# Changing an antibody against RecX

The target is the regulatory protein RecX from a Poribacteria bacterium: MVDKWIDRETAEQVIATVETEDETKVALEIAQKRAKQYKRLPTHVAKRRLHGFLARRGFGSDVVRQVLEQIF

The starting binder is an antibody Fv: VH: QVQLQQSGPGLVKPSQTLSLTCGISGDSISNHKRIWNWLRQSPSRGLEWLGRTVYNGEWLNDYAVSMKSRITINPDTSRNQFSLQLNSVTPEDTAVYYCARTNNNPSIGGSSAIDVWGRGTLVTVSS VL: QSVLTQPPSASGTPGQRVTISCSGSSSNIGIYIDNWYQQVPGKPPKLLIYYANKRASGVSDRFSGSKSGTSASLAISGLQSEDEADYYCEADDSSHDTIVFGGGTKLTVL

A model of the two together, with the target as the first chain:
Amino acid sequence: MVDKWIDRETAEQVIATVETEDETKVALEIAQKRAKQYKRLPTHVAKRRLHGFLARRGFGSDVVRQVLEQIF
Amino acid sequence: QVQLQQSGPGLVKPSQTLSLTCGISGDSISNHKRIWNWLRQSPSRGLEWLGRTVYNGEWLNDYAVSMKSRITINPDTSRNQFSLQLNSVTPEDTAVYYCARTNNNPSIGGSSAIDVWGRGTLVTVSS
Amino acid sequence: QSVLTQPPSASGTPGQRVTISCSGSSSNIGIYIDNWYQQVPGKPPKLLIYYANKRASGVSDRFSGSKSGTSASLAISGLQSEDEADYYCEADDSSHDTIVFGGGTKLTVL
């Protein structure tokens, strides 16, 4: 729950009141936390696992690409 | 309105490859807000998730740890379907096999659950 | 190593409340129990609860989910004969990028 979940009320309010750019901020926040679990992996492996993580949470491919570029 | 239609043989001999196909109507296999799963169910093992595929700029596959050495899931965008291949089957692979769709909830940061299931296909592995 | 643990069976009488537990081990870092499914005999499973406590579309408010630590619970109030089914919990396994199911609980309405 904690690692794959943003506080539900907070996420709903942010999405309802802000632009699509803030979806990228939410995705980046949870991706940065998740990426800590991948610290010992080769970069290409970590990137693929993080890509899968974000994709499975329903973020669009443009958002995912932006987040991955910022982390790696 | 979304329906999943499974096809494939119900009897497979030990050591052979089990192959099943799931057709999708009312949705697109390349919709990035969907995940396409295979599962199975038997009295001895209960409900088991086998693997999934999702499109997000490229096809991303995950497989159950116990199945990784034998399993392949292939999307087919032109036919709007996805397949399961399970190699080197034994009688322990006898089960009802399901294809299923996971739907993502974008309003709460990507929470997901399996919301559409195929009808199931009994596959018996026997000589 | 570990699977989600559910009691193999549960029972109740019409009108009563029953709960079904689902436990992950504290040693199973990265297991997040979020979803519950109902399976009536002869049919595929159907989603009841997602995101720990949200009901799927069309699911009666007699069903509720809760979560505490590494455990989750499904509660059914006002038990009815049509609630007789198998119930499965499901979790994300972040260590393997997979999902896992509990062993299932067969609910009998007496």

Every structure and outcome here is a computed prediction, untested by experiment. Numbering runs sequentially along each chain. Binder residues carry VH or VL, and all others belong to the target.

The site is mostly helical and rich in arginine. Arg56 forms salt bridges with VH Asp62 and VL Asp97, which also pairs with Arg49. CDR-H2 lies against His51 and Ala55, while CDR-H3 meets Arg57 and the loop residue Gly58. Each mutant is built on the best design so far, called the reference.

## VL Y32L/D97Q

How would Y32L/D97Q change engagement with the target? It is predicted to weaken it greatly. In CDR-L3, VL Asp97 bridges Arg49 and Arg56, whereas neutral glutamine only grazes Arg56, and the pose shifts. Neither side chain at VL 32 makes steady contact, so the lost charge is the likelier cause.

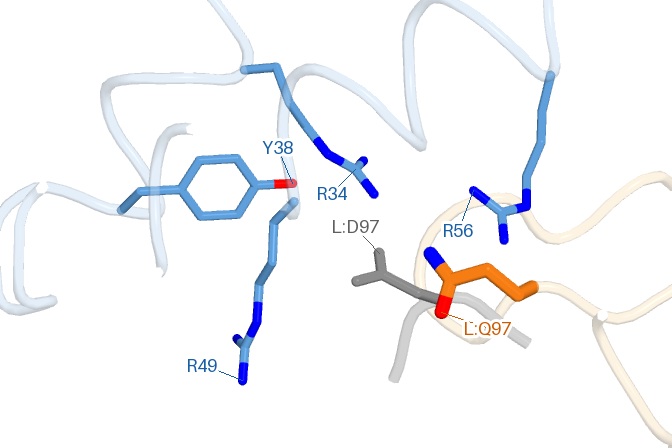
VL D97Q near Arg49 and Arg56, with the old side chain gray, the new one orange and target residues blue. Here and below, any dashes link polar atoms that lie close in one sampled model; the text goes by what most predictions agree on, which may be fewer bonds.

## VL Y51N/D97G

Which binds more tightly, Y51N/D97G or the reference? The reference, by a wide predicted margin. Glycine at VL 97 forfeits both salt bridges, the pose moves, and the backbones of VL Ser94 and Ser95 release Arg49. VL 51, in CDR-L2, has no steady contact either way, which again points to the missing aspartate.

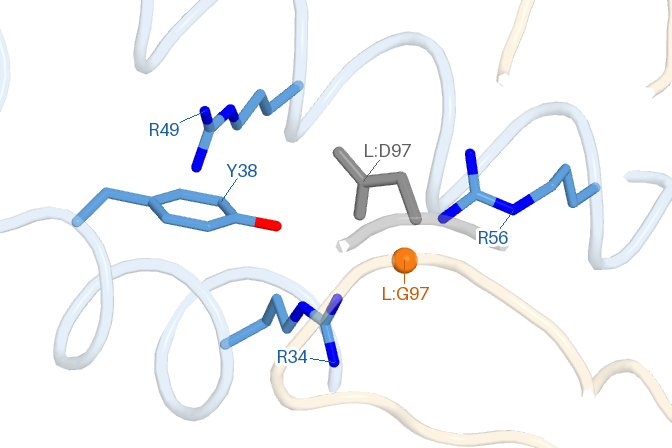
VL D97G beside Arg34, Arg49 and Arg56.

## VH S112D/VL S94I

True or false: S112D/S94I makes a weaker binder. True, it is predicted to be far weaker. In the reference, VL Ser94 hydrogen-bonds to Arg49 through its backbone, and VH Ser112 in CDR-H3 brushes Arg56. The mutant has no reliable pose, so contacts cannot show which change does the harm.

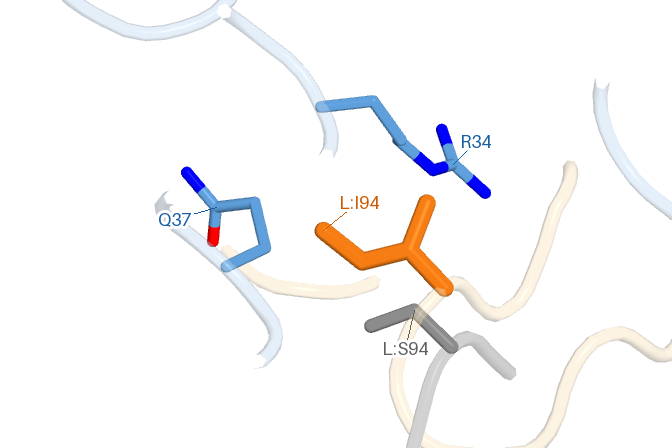
VL S94I near Arg34 and Gln37.

## VH L60V/VL Y51D

Is L60V/Y51D a weaker or stronger partner? Much weaker, the prediction says. VH Leu60 in CDR-H2 rests against His51, while the shorter valine hardly reaches it or Gly52. VL 51 still makes no steady contact. So small a difference does not readily explain so large a drop.

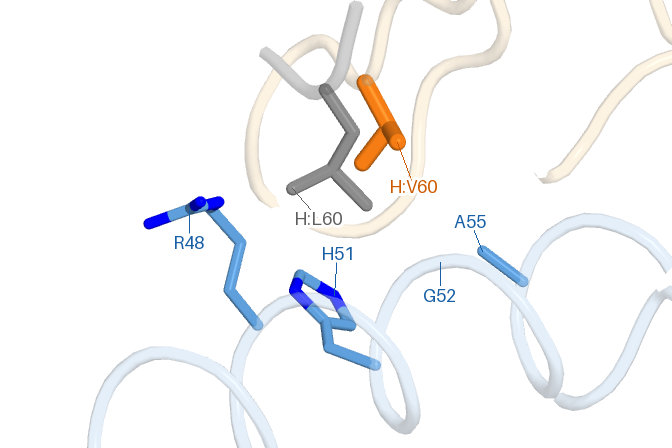
VH L60V beside His51, Gly52 and Ala55.

## VL D92P/S95L

What would D92P/S95L do to engagement? It leaves predicted engagement about the same, though the pose shifts. VL Asp92 only skims Arg34, but proline settles against Trp5, as do VH Trp49 and Arg52. VL Leu95 loses the serine's backbone bond to Arg49, and some packing on Arg56 and Arg57 disappears. Gains and losses seem to cancel.

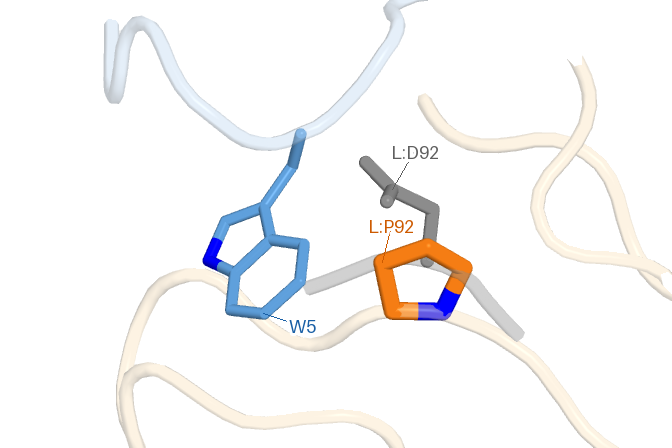
VL D92P by Trp5, with the old binder laid onto the new pose.

## VH I35V/S107R

Compare I35V/S107R with the reference: which binds more tightly? The mutant is predicted to, and it becomes the reference. VH Ser107 in CDR-H3 has no steady contact, but the long, positive arginine reaches Glu19 and forms a salt bridge with Asp22. In CDR-H1, VH Val35 lies against Arg56 as isoleucine did. VH Ser112 also gains packing on Arg57, and VL Ser94 on Arg34. Reaching the acidic patch plausibly helps, though neither change is tested alone.

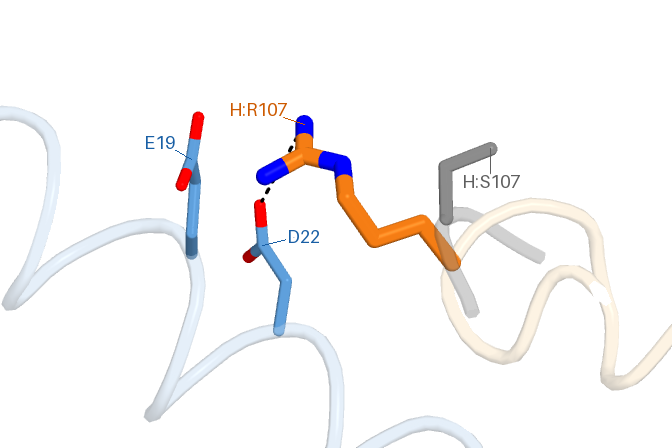
VH S107R with Glu19 and Asp22, the old binder laid onto the new pose.

## VL S94V/D97L

True or false: S94V/D97L weakens binding. True, and the predicted loss is large. VL Ser94 now hydrogen-bonds to Gln37 as well as Arg49, and valine trades these bonds for packing on Phe53 and a backbone bond to Arg34. VL Leu97 cannot keep the aspartate's salt bridges, and VL Asp92 loses its own with Arg34. Hydrophobic side chains seem ill suited to this polar patch.

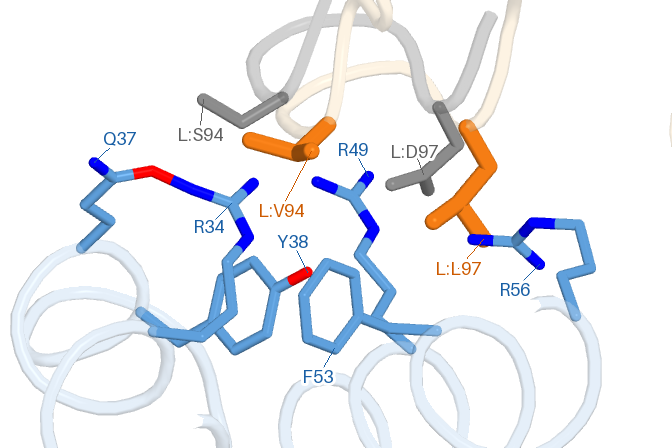
VL S94V/D97L among Arg34, Gln37, Arg49, Phe53 and Arg56.

## VH P106F/VL D92E

Is P106F/D92E a weaker or stronger partner? Neither, according to the prediction. VH Pro106 sits against Glu23 and Phe59, and the larger phenylalanine adds Val26. VL Glu92 bridges Arg56 and Arg57, where aspartate bridged Arg34. Lost packing on Arg56 and Gly58 may offset these gains, and neither change is kept.

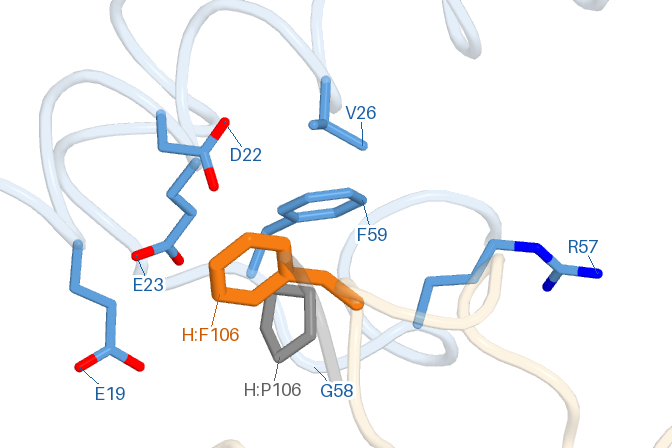
VH P106F near Glu23, Val26 and Phe59.

## VL D92P/S94G

How would D92P/S94G affect engagement? Modelled engagement falls sharply. Proline at VL 92 gives up the salt bridge to Arg34. Glycine at VL 94 loses the hydrogen bonds to Gln37 and Arg49 and scarcely meets Arg34. D92P was tolerated earlier, but in another pose, so either change could matter here.

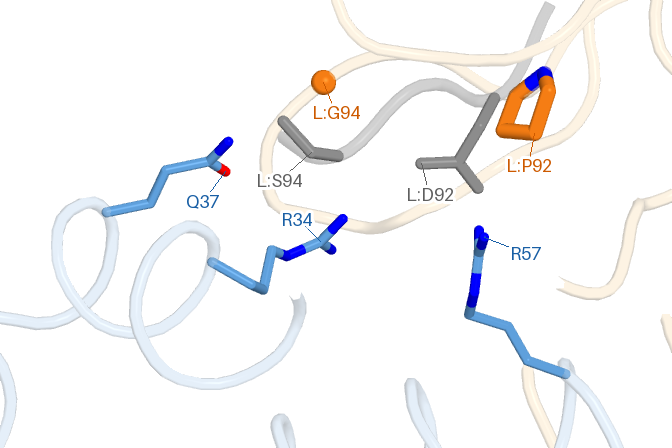
VL D92P/S94G near Arg34, Gln37 and Arg57.

## VH V35Y/G109P

Which is the tighter binder, V35Y/G109P or the reference? The reference is predicted to be far tighter. VH Val35 rests on Arg56, and VH Gly109 lightly touches Val26 and Ile30. Tyrosine might crowd the arginine, or proline might distort CDR-H3, but the mutant has no dependable pose to confirm either idea.

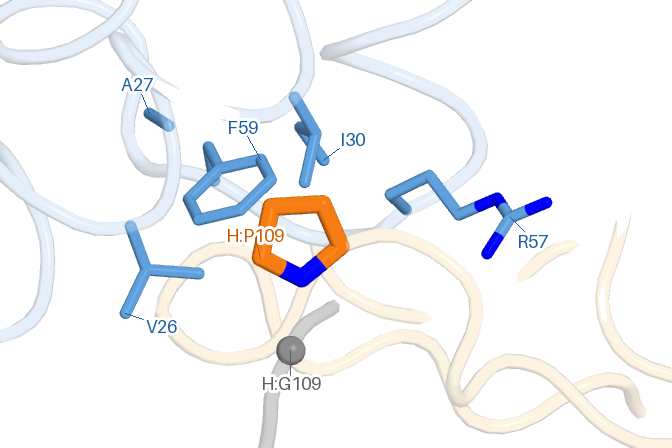
VH G109P near Val26 and Ile30, with the mutant laid onto the earlier design's pose.

## VH R52I/VL D97E

True or false: R52I/D97E makes the antibody a weaker binder. True, much weaker in the prediction. VH Arg52 lies against Arg56 despite their like charges, and VL Asp97 bridges Arg49 and Arg56. Glutamate keeps the charge, yet no convincing pose emerges. Its extra length may fit badly, or the branched isoleucine may be responsible.

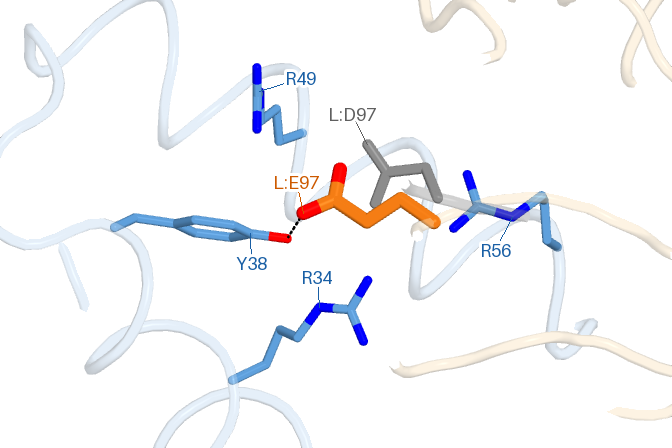
VL D97E near Arg49 and Arg56.

## VH R52G/G110K

Does R52G/G110K make a weaker or stronger partner? Apparently neither, as predicted binding holds level. Glycine at VH 52 removes both the packing on Arg56 and the nearby like charge, effects that may cancel. VH Lys110 loses glycine's backbone bond to Arg57, while CDR-H2 gains contact with His51 and Ala55. The reference stays.

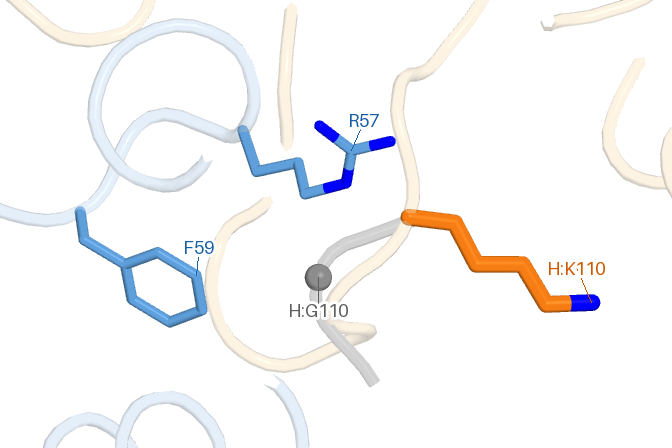
VH G110K beside Arg57 and Phe59.

## VH R52Y/L60V

How would R52Y/L60V alter engagement? Predicted engagement is essentially unchanged. VH Tyr52 keeps the packing on Arg56 without a positive charge, and VH Val60 rests on Ala55, which leucine only brushed. Arg56 loses its bridges to VH Asp62 and VL Asp97 but gains one to VL Asp92, perhaps in compensation. Valine at VH 60 is thus tolerable in this setting.

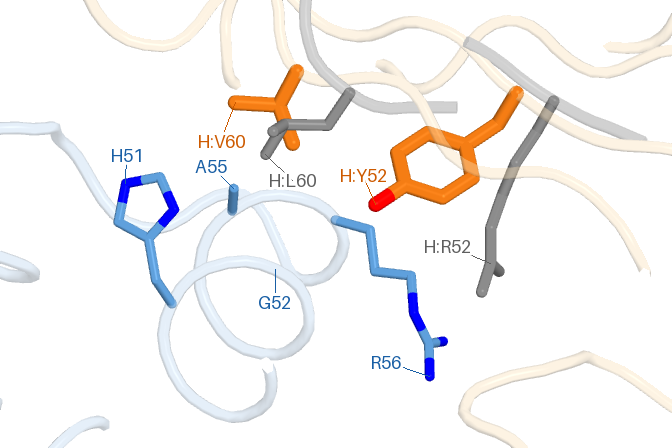
VH R52Y/L60V with His51, Gly52, Ala55 and Arg56.

## VH V54T/E58R

Set V54T/E58R against the reference: which binds more tightly? Neither; their predictions look equivalent. VH Thr54 leans on Arg56, which valine only grazed, while VH Val35 loses that contact. Glutamate and arginine at VH 58 both just skim His51, which may explain why reversing the charge has little apparent effect.

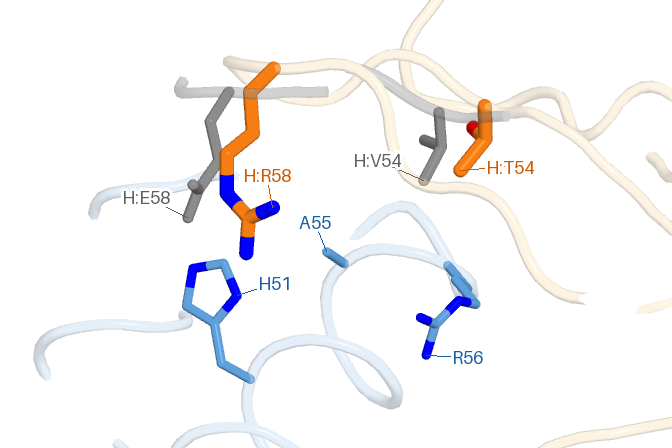
VH V54T/E58R near His51, Ala55 and Arg56.

## VH S112V/VL S95A

True or false: S112V/S95A weakens binding. False; predicted binding barely moves. VH Val112 lies against Arg57 as serine did, and VL Ala95 keeps the backbone bond to Arg49, which needs no hydroxyl. The pose shifts and VH Arg107 leaves Glu19 and Asp22, a loss that new CDR-H2 contacts with His51 may balance.

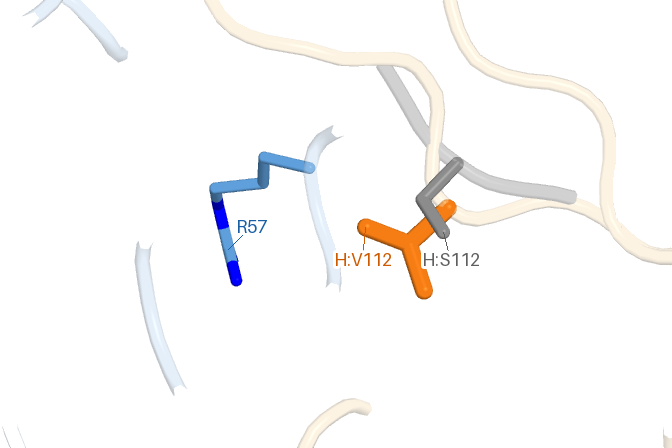
VH S112V by Arg57, with the old binder laid onto the new pose.

## VL Y51I/D92E

Is Y51I/D92E a weaker or stronger partner? Stronger, the prediction suggests, so both changes are kept. VL Asp92 bridges only Arg34, whereas the longer glutamate reaches Arg34, Arg56 and Arg57 together. VL 51 makes no steady contact before or after. CDR-H2 gains contact with His51, while VH Gly110 and Ser112 let go of Arg57. Glutamate's reach is a plausible cause, but D92E brought no gain alongside VH P106F, so VL Ile51 may contribute indirectly.

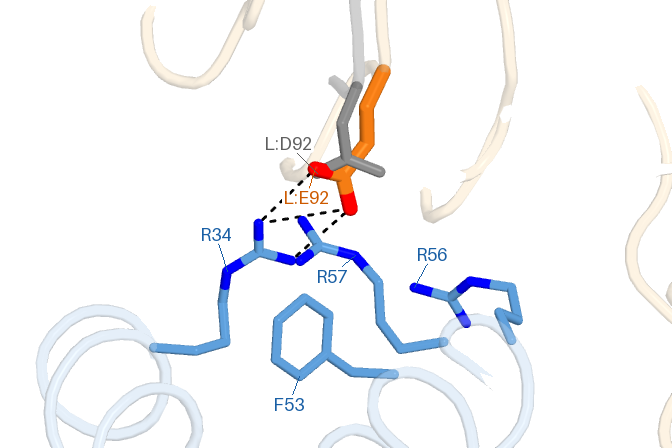
VL D92E among Arg34, Phe53, Arg56 and Arg57.

## The resulting design

The best design carries VH I35V/S107R and VL Y51I/D92E. It is predicted to bind far better than the starting antibody, with a confidently modelled interface.

Its sequence is: VH: QVQLQQSGPGLVKPSQTLSLTCGISGDSISNHKRVWNWLRQSPSRGLEWLGRTVYNGEWLNDYAVSMKSRITINPDTSRNQFSLQLNSVTPEDTAVYYCARTNNNPRIGGSSAIDVWGRGTLVTVSS VL: QSVLTQPPSASGTPGQRVTISCSGSSSNIGIYIDNWYQQVPGKPPKLLIYIANKRASGVSDRFSGSKSGTSASLAISGLQSEDEADYYCEAEDSSHDTIVFGGGTKLTVL

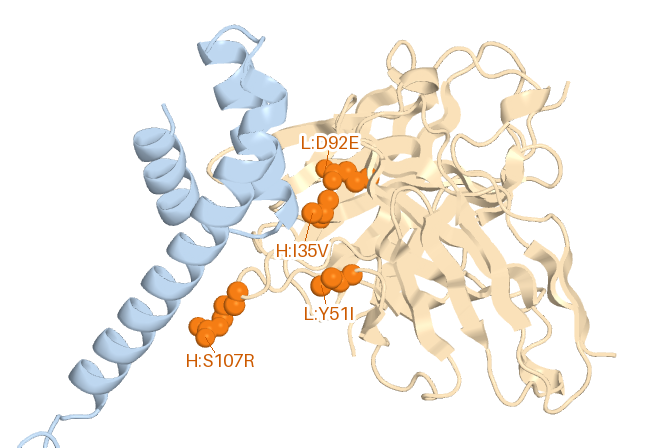
The whole final complex, with the target pale blue, the binder pale orange and side chains that differ from the start as orange spheres.

## What this target wants

The predictions favor acidic side chains facing Arg34, Arg49, Arg56 and Arg57: aspartate at VL 97, glutamate at VL 92 and the unchanged framework aspartate at VH 62. They also favor small, polar serine at VL 94, which hydrogen-bonds to Gln37 and, through its backbone, Arg49. On another helix, Asp22 offers a partner for arginine at VH 107.

Around these charges, VH Val35 supplies compact packing on Arg56, VH Asn56 hydrogen-bonds to His51, and VH Gly109 offers its backbone to Arg57. VH 52, 54 and 58 and VL 95 each tolerate some variation.

The predictions argue against replacing VL Asp97, even with glutamate, or VL Ser94, since every such mutant fares far worse. They also disfavor combining tyrosine at VH 35 with proline at VH 109. Because all changes come in pairs, these preferences for single positions remain inferences.